# A minibinder for the loop surface of HupD

The binder covers a patch of HupD, a hydrogenase expression/formation protein from Rhodospirillales, where loops present hydrophobic side chains and neighbouring helices and a strand supply charged ones. All structures and outcomes here are computed rather than measured, with each effect judged by comparing predicted interfaces.

Target sequence: MSILVLGLGNILLMDEGVGVRAMEAFDAAWSVPDHVSVVDGGTCGMDMLDLIASHKHLIAVDAVKTGAPPASLTVLRGDEVPAYFKGKLSPHQLGLSDLLASLRLQDEAPASVTVVGCVPMALGTGLMMSPEIEAVIPRMVTMIVEELARLGVIATPRN

Starting minibinder, 63 residues: SSKEKLEKRYSAIELGIDEDGDYYIILEDKKGKIKRFPITKKMFEDAKELLESAGFEYKLVIN

Predicted starting complex, target first:
């Protein structure tokens, strides 16, 4: 069973980088089995379509726009994921939605897709996230660990 | 402060314009991991102002 933990977003755009930052924090604090890949989607030069298609399960970690207050956290699973993209897409979110739709048409979509999301506060050019979003990173890391556990994977703390 | 926050995350930052006239940024984190990004002129100018306003020492490379 192959699992992809994919950090999405742009770390040069303040809180839009929260997915990459949470994935980095997870990778720094937790060790995973060989069948789990942890990937920075923001600096990944490879074909994202091929990356996603080569895994049975996707945990995407990203900034989300749910209408909830900034720093709110959410987990979207199954049918919630396409519904979210349908109703909440910005031009910059079309990439993942289009990739998943393309994979579905080719019968290569992952068996499961989970989005671990954080509502951003500050946007624009910046090399650091807002303090409010920095503060929720530890909870996002725990949410990634929990989603791996739901898929039958035990991550272990690094020492 | 803004300087202290940047110093907690980055050990080195480089802003530059390469031989082809394309703008870039290089970020080195505290573990020595280096990431290079192509950026727009506007992002270059914004990052430069942010770093200078914070008093964060960075490398500026114009080729």
């Amino acid at each position: 069973m192959s699992i992809l933990v994919l950090g999405l977003g742009n770390i040069l755009l303040m809180d839009e980088g929260v997915g990459v930052r949470a994935m980095e924090a997870f990778d720094a604090a937790w060790s995973v089995p060989d069948h789990v890949s942890v990937v920075d989607g923001g600096t990944c030069g490879m074909d994202m379509l091929d990356l996603i298609a080569s895994h049975k399960h996707l945990i995407a970690v990203d900034a989300v726009k749910t209408g909830a207050p900034p720093a709110s956290l959410t987990v979207l699973r199954g049918d919630e994921v396409p519904a979210y993209f349908k109703g909440k897409l910005s031009p910059h979110q079309l990439g993942l939605s289009d990739l998943l739709a393309s994979l579905r048409l080719q019968d290569e979509a992952p068996a499961s897709v989970t989005v671990v999301g954080c509502v951003p506060m500050a946007l624009g050019t910046g090399l650091m996230m807002s303090p409010e979003i920095e503060a929720v990173i530890p909870r996002m890391v725990t949410m990634i660990v929990e989603e791996l556990a739901r898929l039958g994977v035990i991550a272990t703390p690094r020492n | 402060s803004s300087k202290e926050k940047l110093e907690k995350r980055y050990s080195a930052i480089e802003l530059g314009i390469d031989e082809d006239g394309d703008y870039y940024i290089i970020l080195e984190d505290k573990k020595g991991k280096i990431k290079r990004f192509p950026i727009t002129k506007k992002m270059f100018e914004d990052a430069k102002e942010l770093l200078e306003s914070a008093g964060f020492e960075y490398k500026l490379v114009i080729n």

On the target, one loop carries Ile11 and Leu12, another carries Thr43, and a third runs through Thr125, Gly126, Leu127 and Met128. The charged residues are Arg21, Glu24, Asp40 and Glu134.

In the starting model, the binder's first helix lays Leu6 and Arg9 against target Met128. Arg9 also pairs with target Glu134 and lies close to the like-charged Arg21, while binder Tyr10 hydrogen-bonds to Arg21 and the Leu127 backbone. From the binder's strands, Ile25 spans target Leu12 and Leu127, Phe37 covers Ile11 and Leu12, and Lys35 forms salt bridges with Glu24 and Asp40. The second helix sets Met43 against target Leu12 and Asp46 against target Thr125.

Each mutant is made from, and compared with, the parent sequence, meaning the best design up to that point.

## 1. Leu6Gly

With Leu6Gly, the binder is predicted to hold the target less avidly. Leu6, in the first helix, rests on target Met128, whereas the glycine mutant cannot be placed reliably on the target. Glycine has no side chain to offer the methionine and tends to loosen helices, and either effect could explain the loss. Leu6 stays.

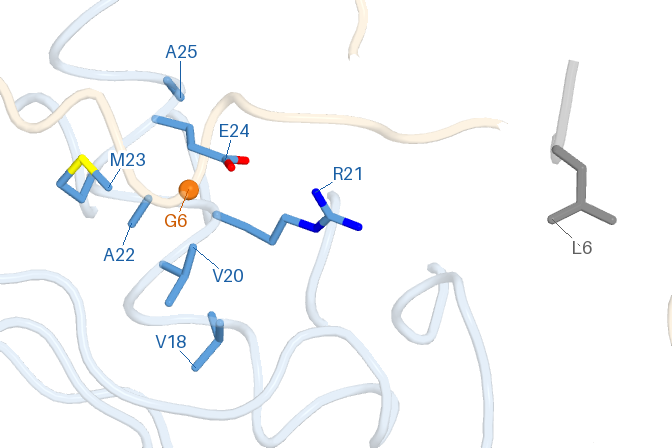
Leu6Gly overlaid on the parent's pose, with the old side chain in gray, the new residue in orange and target residues, including Val20, Arg21 and Glu24, in blue. Here and below, any dashes link polar atoms that lie close in one sampled model; some don't hold up in repeat predictions, and the text doesn't count them.

## 2. Lys5Pro

What Lys5Pro does to predicted binding is improve it. Lys5, in the first helix, only grazes target Met128 and Pro131, and proline keeps just a glancing contact with Met128. Elsewhere, binder Lys35 comes near target Arg21, a like charge. These contacts do not explain the gain, though proline's rigid ring might influence how the start of the helix sits. Pro5 joins the parent sequence.

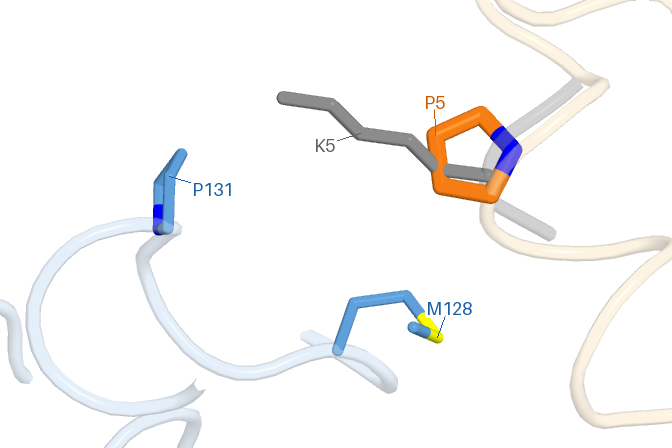
Lys5Pro beside target Met128 and Pro131.

## 3. Pro5Phe

Set against the parent sequence, Pro5Phe underperforms in the prediction. Where proline merely brushes target Met128, the aromatic ring lies against Arg21, Met128, Met129 and Glu134. Binder Ser2 also gains contact with Met128, binder Lys8 pairs with Glu134, and binder Met43 reaches Thr125.

In exchange, binder Arg9 stops packing against target Arg21 and Met128, and binder Tyr10 loses its hydrogen bond to the Leu127 backbone. The ring may be displacing interactions worth more than those it brings, which is why a mutation's neighbours deserve inspection too. Pro5 is kept.

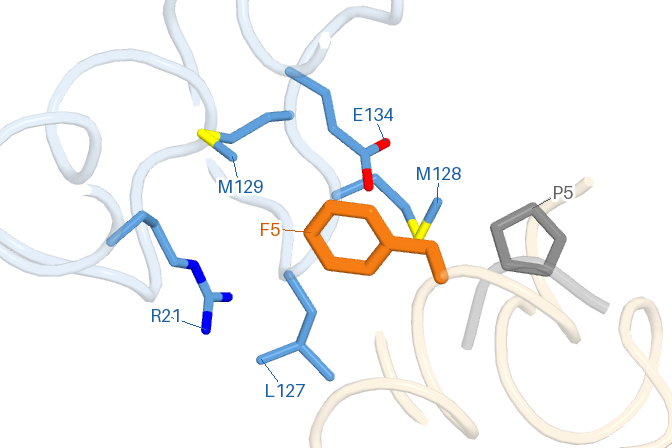
Pro5Phe with target Arg21, Leu127, Met128, Met129 and Glu134.

## 4. Leu6Ile

Leu6Ile amounts to a large predicted setback. Leucine's contact with target Met128 gives way to a model with no dependable binding arrangement. Isoleucine is the same size and similarly hydrophobic, but it branches next to the backbone, which changes its reach and suits a helix less well. Together with the glycine result, this suggests that leucine's particular shape matters, and it remains in place.

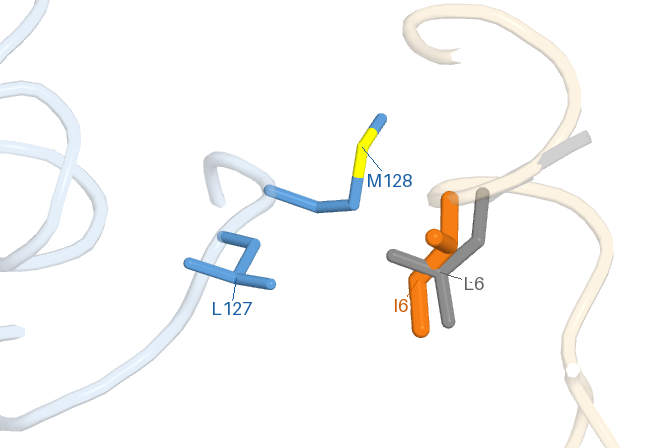
Leu6Ile superimposed on the parent's pose, near target Leu127 and Met128.

## 5. Ala47Arg

With Ala47Arg, the binder is expected to bind far less avidly. Ala47, in the second helix, makes only marginal contact with target Thr125, and the mutant's position on the target is uncertain. A long, positively charged side chain is probably hard to accommodate beside this uncharged stretch of loop. The mutation is dropped.

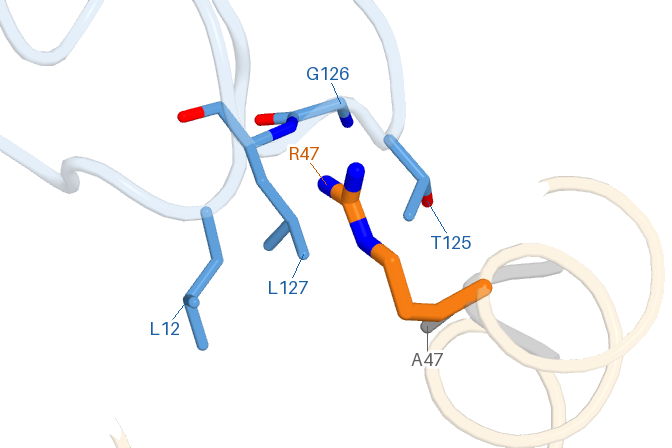
Ala47Arg laid onto the parent's pose, with target Leu12, Thr125, Gly126 and Leu127.

## 6. Leu50Val

The effect of Leu50Val on modelled binding is to reduce it sharply. Leu50, also in the second helix, skims target Thr125, Gly126 and Leu127, and with valine no convincing complex emerges. Such light contacts hardly account for so large a loss, but valine's shorter reach and weaker preference for helices may contribute. The parent sequence is unchanged.

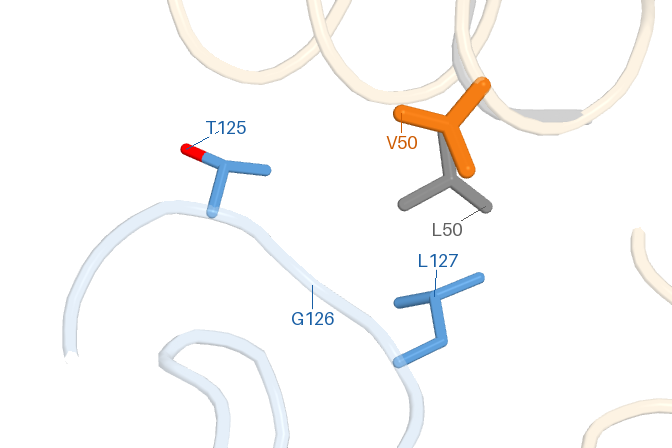
Leu50Val overlaid on the parent's pose beside target Thr125, Gly126 and Leu127.

## 7. Leu50Glu

Leu50Glu outperforms the parent sequence in the model. Leucine's light touch becomes real packing against target Gly126 and Leu127, along with a hydrogen bond to the Leu127 backbone. Loops often leave backbone NH groups available, so a carboxylate can find a partner even at a hydrophobic residue, and this plausibly underlies the gain.

The surroundings adjust as well. Binder Tyr10 gives up its packing and hydrogen bond with Leu127, binder Leu6 now reaches that residue, and binder Lys35 is no longer close to target Arg21. Glu50 is carried forward.

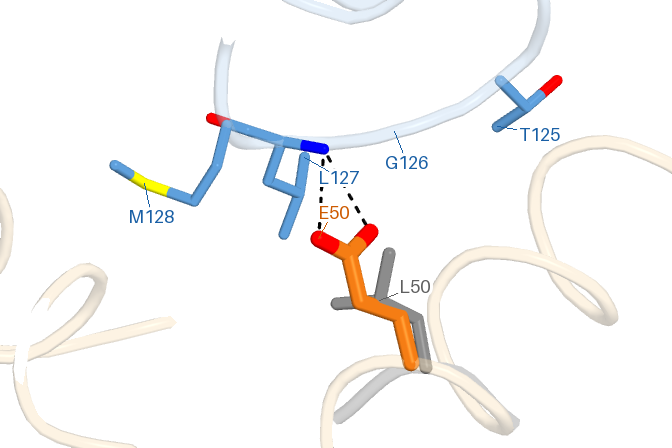
Leu50Glu alongside the target loop from Thr125 to Met128.

## 8. Phe37His

For Phe37His, the prediction is a setback. Phe37, on the third strand, covers target Ile11, Leu12 and Thr43. Histidine keeps Ile11 and Leu12 but loses Thr43, and binder Pro5 slips from target Met128. A smaller, more polar ring seems a poorer cover for this largely hydrophobic spot. Phe37 is retained.

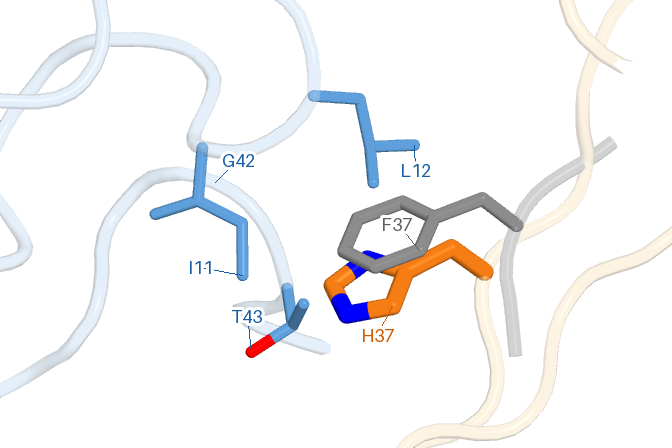
Phe37His with target Ile11, Leu12, Gly42 and Thr43.

## 9. Glu50Gln

With Glu50Gln, the model suggests less avid binding. Glutamine still hydrogen-bonds to the backbone of target Leu127 but lacks glutamate's packing against Gly126 and Leu127. Binder Tyr10 regains its own bond to that backbone, and binder Lys35 again approaches target Arg21. A hydrogen bond alone appears insufficient, perhaps because the charged carboxylate seats the side chain more firmly than a neutral amide does. Glu50 stays.

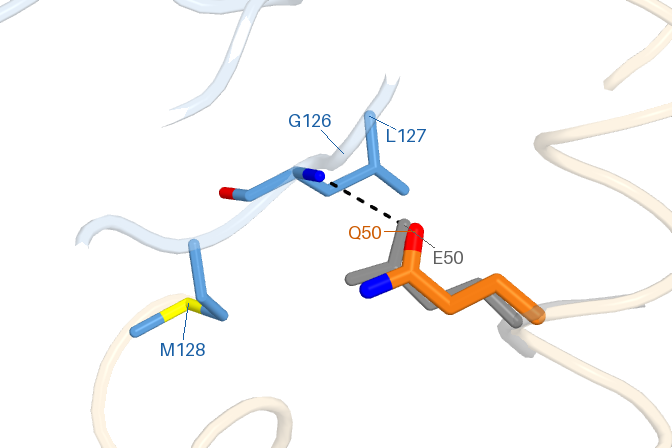
Glu50Gln next to target Gly126, Leu127 and Met128.

## 10. Ile13Arg

What Ile13Arg does to computed binding is weaken it greatly. Ile13, on the first strand, scarcely reaches target Leu127, yet the mutant has no trustworthy docked position. Isoleucine may chiefly support the binder's own hydrophobic core, where a charge would be costly, although the target contacts cannot establish this. The parent sequence keeps Ile13.

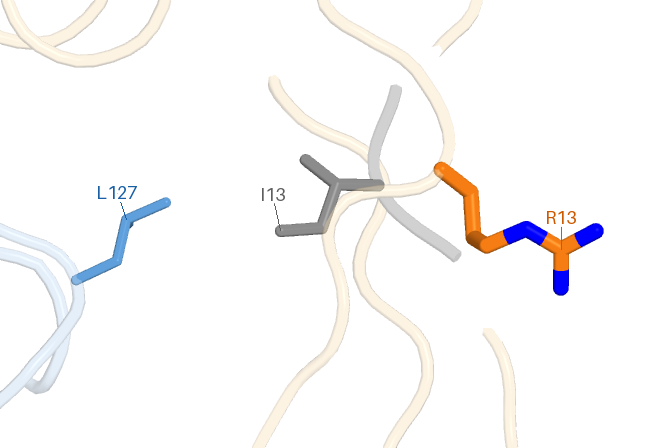
Ile13Arg superimposed on the parent's pose near target Leu127.

## 11. Glu50Met

Compared with the parent sequence, Glu50Met is predicted to fall short. Methionine still leans on target Leu127, but the Gly126 contact and the backbone hydrogen bond disappear, and binder Leu51 loses touch with Leu127. Glutamine keeps the bond without the packing, and methionine keeps some packing without the bond. Glutamate's advantage probably lies in providing both, and it is retained.

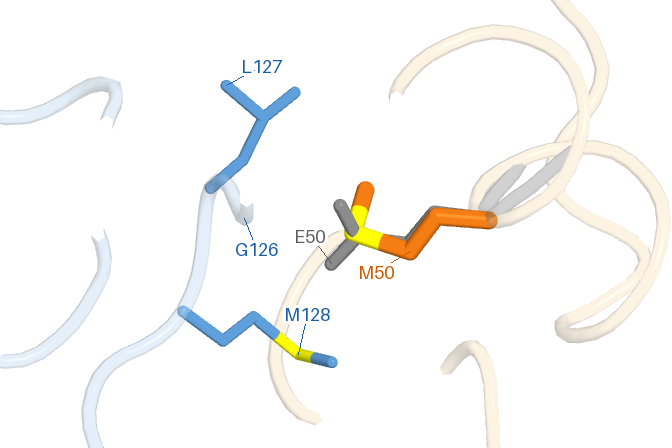
Glu50Met with target Gly126, Leu127 and Met128.

## 12. Leu27Asn

Leu27Asn comes out as a severe computed setback. Leu27, on the second strand, sits at the fringe of target Ile11 and Leu12, and with asparagine the model cannot settle on a complex. A short polar amide, poorly suited to strands, may disturb the hydrophobic face that presents binder Ile25 and Phe37. Leu27 remains.

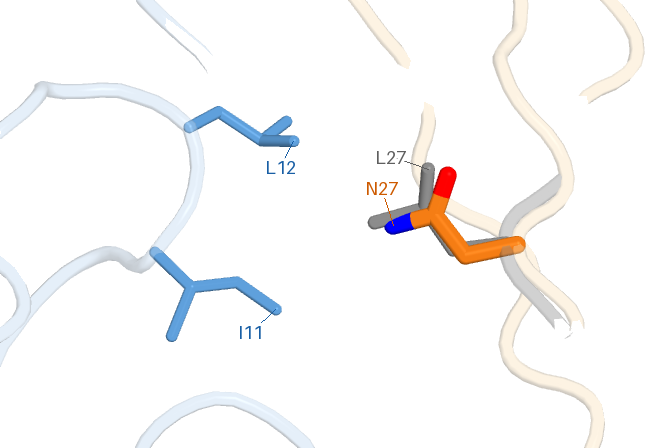
Leu27Asn laid onto the parent's pose beside target Ile11 and Leu12.

## 13. Lys35Glu

With Lys35Glu, the binder is predicted to bind much less avidly. Lys35, on the third strand, forms salt bridges with target Glu24 and Asp40 and lies against Thr43. Reversing its charge leaves no credible placement on the target, most likely because attraction to those acidic residues turns into repulsion. The mutation is discarded.

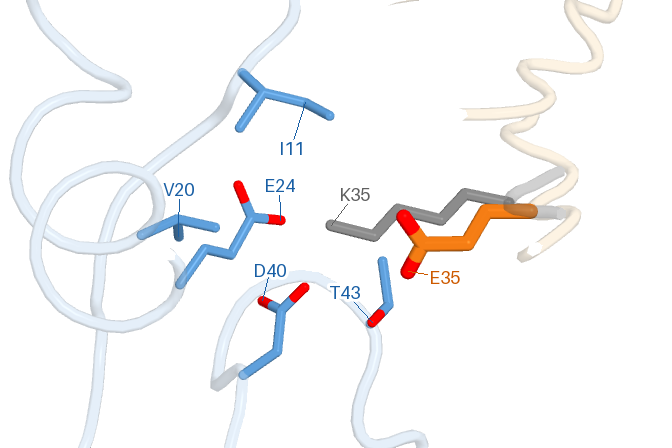
Lys35Glu overlaid on the parent's pose, with target Ile11, Val20, Glu24, Asp40 and Thr43.

## 14. Ile39Tyr

The modelled effect of Ile39Tyr is a steep reduction in binding. Ile39 lies in a binder loop, in faint contact with target Leu12, and the mutant complex is too uncertain for its contacts to be read. The bulkier ring might crowd the junction between the third strand and second helix, but the cause is unresolved. Ile39 is kept.

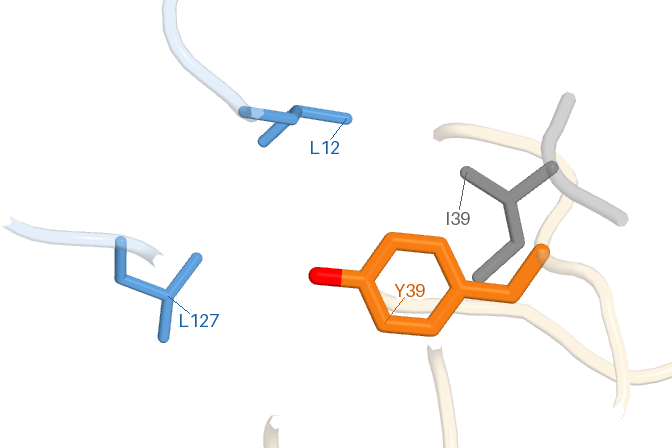
Ile39Tyr with target Leu12 and Leu127.

## 15. Tyr10Ile

Tyr10Ile trails the parent sequence by a wide margin in the prediction. Tyr10, in the loop after the first helix, hydrogen-bonds to target Arg21, while the mutant lacks a well-defined binding mode. Isoleucine's side chain can neither make that bond nor fill the space of an aromatic ring, and this comparison cannot separate those possible causes. Tyr10 stays.

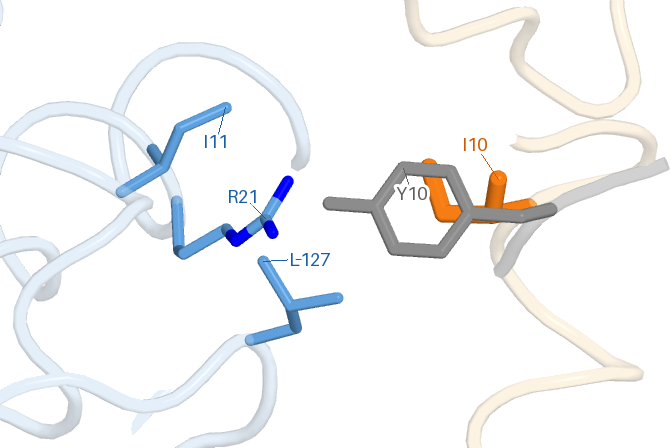
Tyr10Ile superimposed on the parent's pose, with target Ile11, Arg21 and Leu127.

## 16. Lys35Ile

Lys35Ile is a predicted step backward. Isoleucine preserves the contact with target Thr43 but forfeits the salt bridges to Glu24 and Asp40. The penalty is milder than with glutamate, and the resulting order of positive, then neutral, then negative supports the idea that charge matters here. Lys35 is retained.

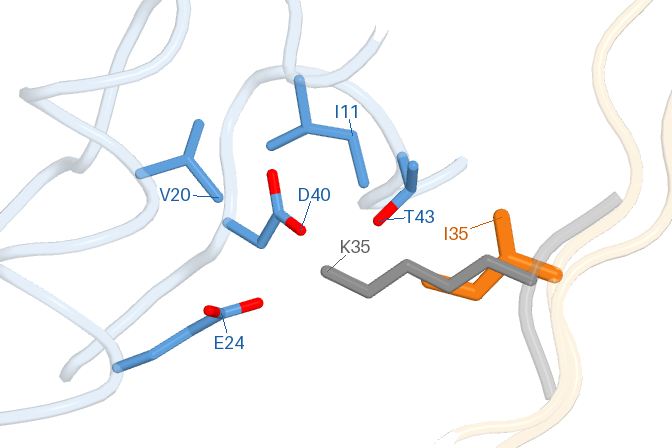
Lys35Ile among target Ile11, Val20, Glu24, Asp40 and Thr43.

## 17. Leu51Tyr

With Leu51Tyr, far weaker binding is expected. Leu51, in the second helix, nestles against target Leu127, but the tyrosine mutant cannot be positioned with any assurance. Its rigid ring and polar hydroxyl may fit poorly in a space that suits a compact aliphatic side chain. The parent sequence keeps Leu51.

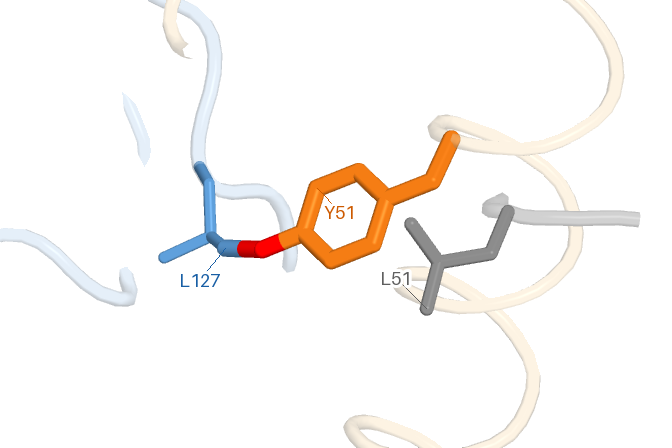
Leu51Tyr beside target Leu127.

## 18. Ala47Leu

What Ala47Leu does to predicted binding is strengthen it. In the current parent sequence, Ala47 has no consistent contact with the target, whereas leucine extends from the second helix to Thr125, Gly126 and Leu127. Binder Leu27 also gains contact with target Leu127, although binder Leu51 loses it and binder Arg9 leaves target Met128.

Leucine appears to fill unused space along the loop. The earlier arginine result therefore probably reflects charge or excessive length, since the position can accept something larger than alanine. Leu47 is carried forward.

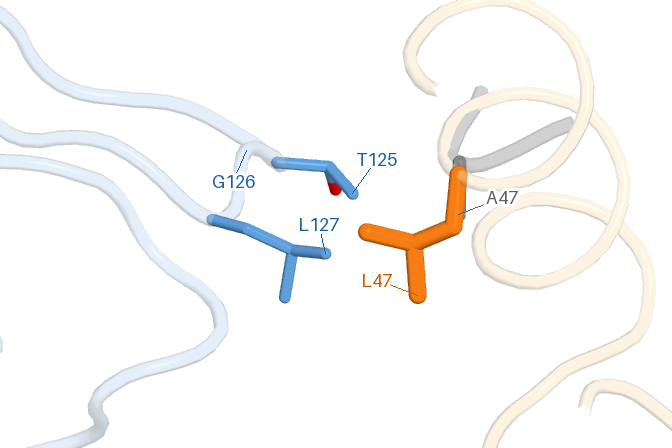
Ala47Leu with target Thr125, Gly126 and Leu127.

## 19. Leu27Met

Leu27Met roughly matches the parent sequence in the model. From the second strand, leucine contacts target Leu127, while methionine lies against Ile11 and Leu12 instead. This looks like an even trade of hydrophobic contacts and, taken with the asparagine result, suggests that nonpolar character matters more here than exact shape. With no clear gain, Leu27 stays.

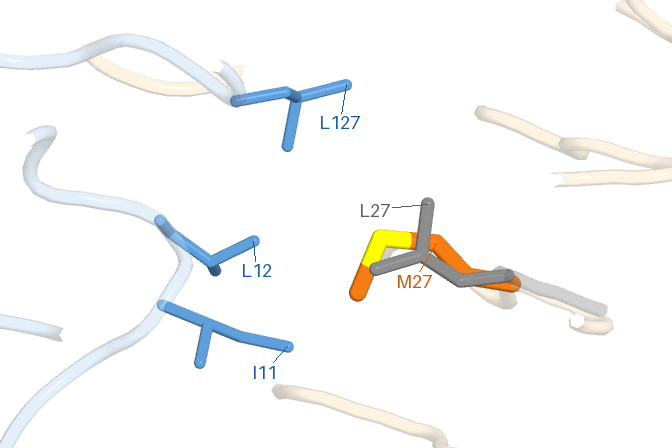
Leu27Met with target Ile11, Leu12 and Leu127.

## What HupD wants from a binder

The best design combines Lys5Pro, Ala47Leu and Leu50Glu. It is predicted to bind far better than the starting design, and its interface is modelled with confidence.

Final sequence: SSKEPLEKRYSAIELGIDEDGDYYIILEDKKGKIKRFPITKKMFEDLKEELESAGFEYKLVIN

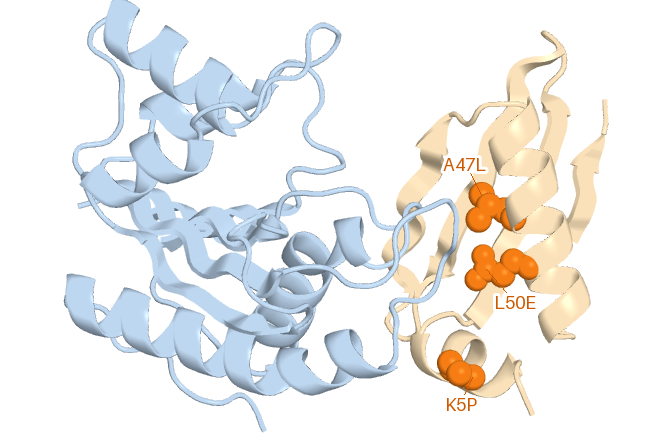
The whole final complex, with the target in pale blue, the binder in pale orange and the side chains of Pro5, Leu47 and Glu50 as orange spheres.

The predictions favor a fitted hydrophobic cover over the target's loops. Binder Ile25, Phe37 and Met43 gather around target Leu12, while binder Leu6, Ile25, Leu27 and Leu47 surround target Leu127. Among the residues tried, leucine is preferred at positions 6, 47 and 51, phenylalanine at 37, and leucine or methionine at 27. Proline is favored at position 5, beside target Met128, for reasons the contacts leave unclear.

They also favor polar groups with specific partners: binder Lys35 facing target Glu24 and Asp40, Tyr10 bonding to target Arg21, and Glu50 both lying along the target loop and bonding to the Leu127 backbone. Binder Arg9 adds salt bridges to Glu24 and Glu134, though no mutant tests it directly.

The predictions argue against removing or reversing the charge at position 35, putting β-branched residues at helical positions 6 and 50, and making positions 13, 27 or 37 more polar. They likewise disfavor arginine at 47 and bulky aromatic rings at 5, 39 and 51. Even residues that hardly meet the target, such as binder Ile13 and Ile39, call for care, possibly because they hold the binding face in shape.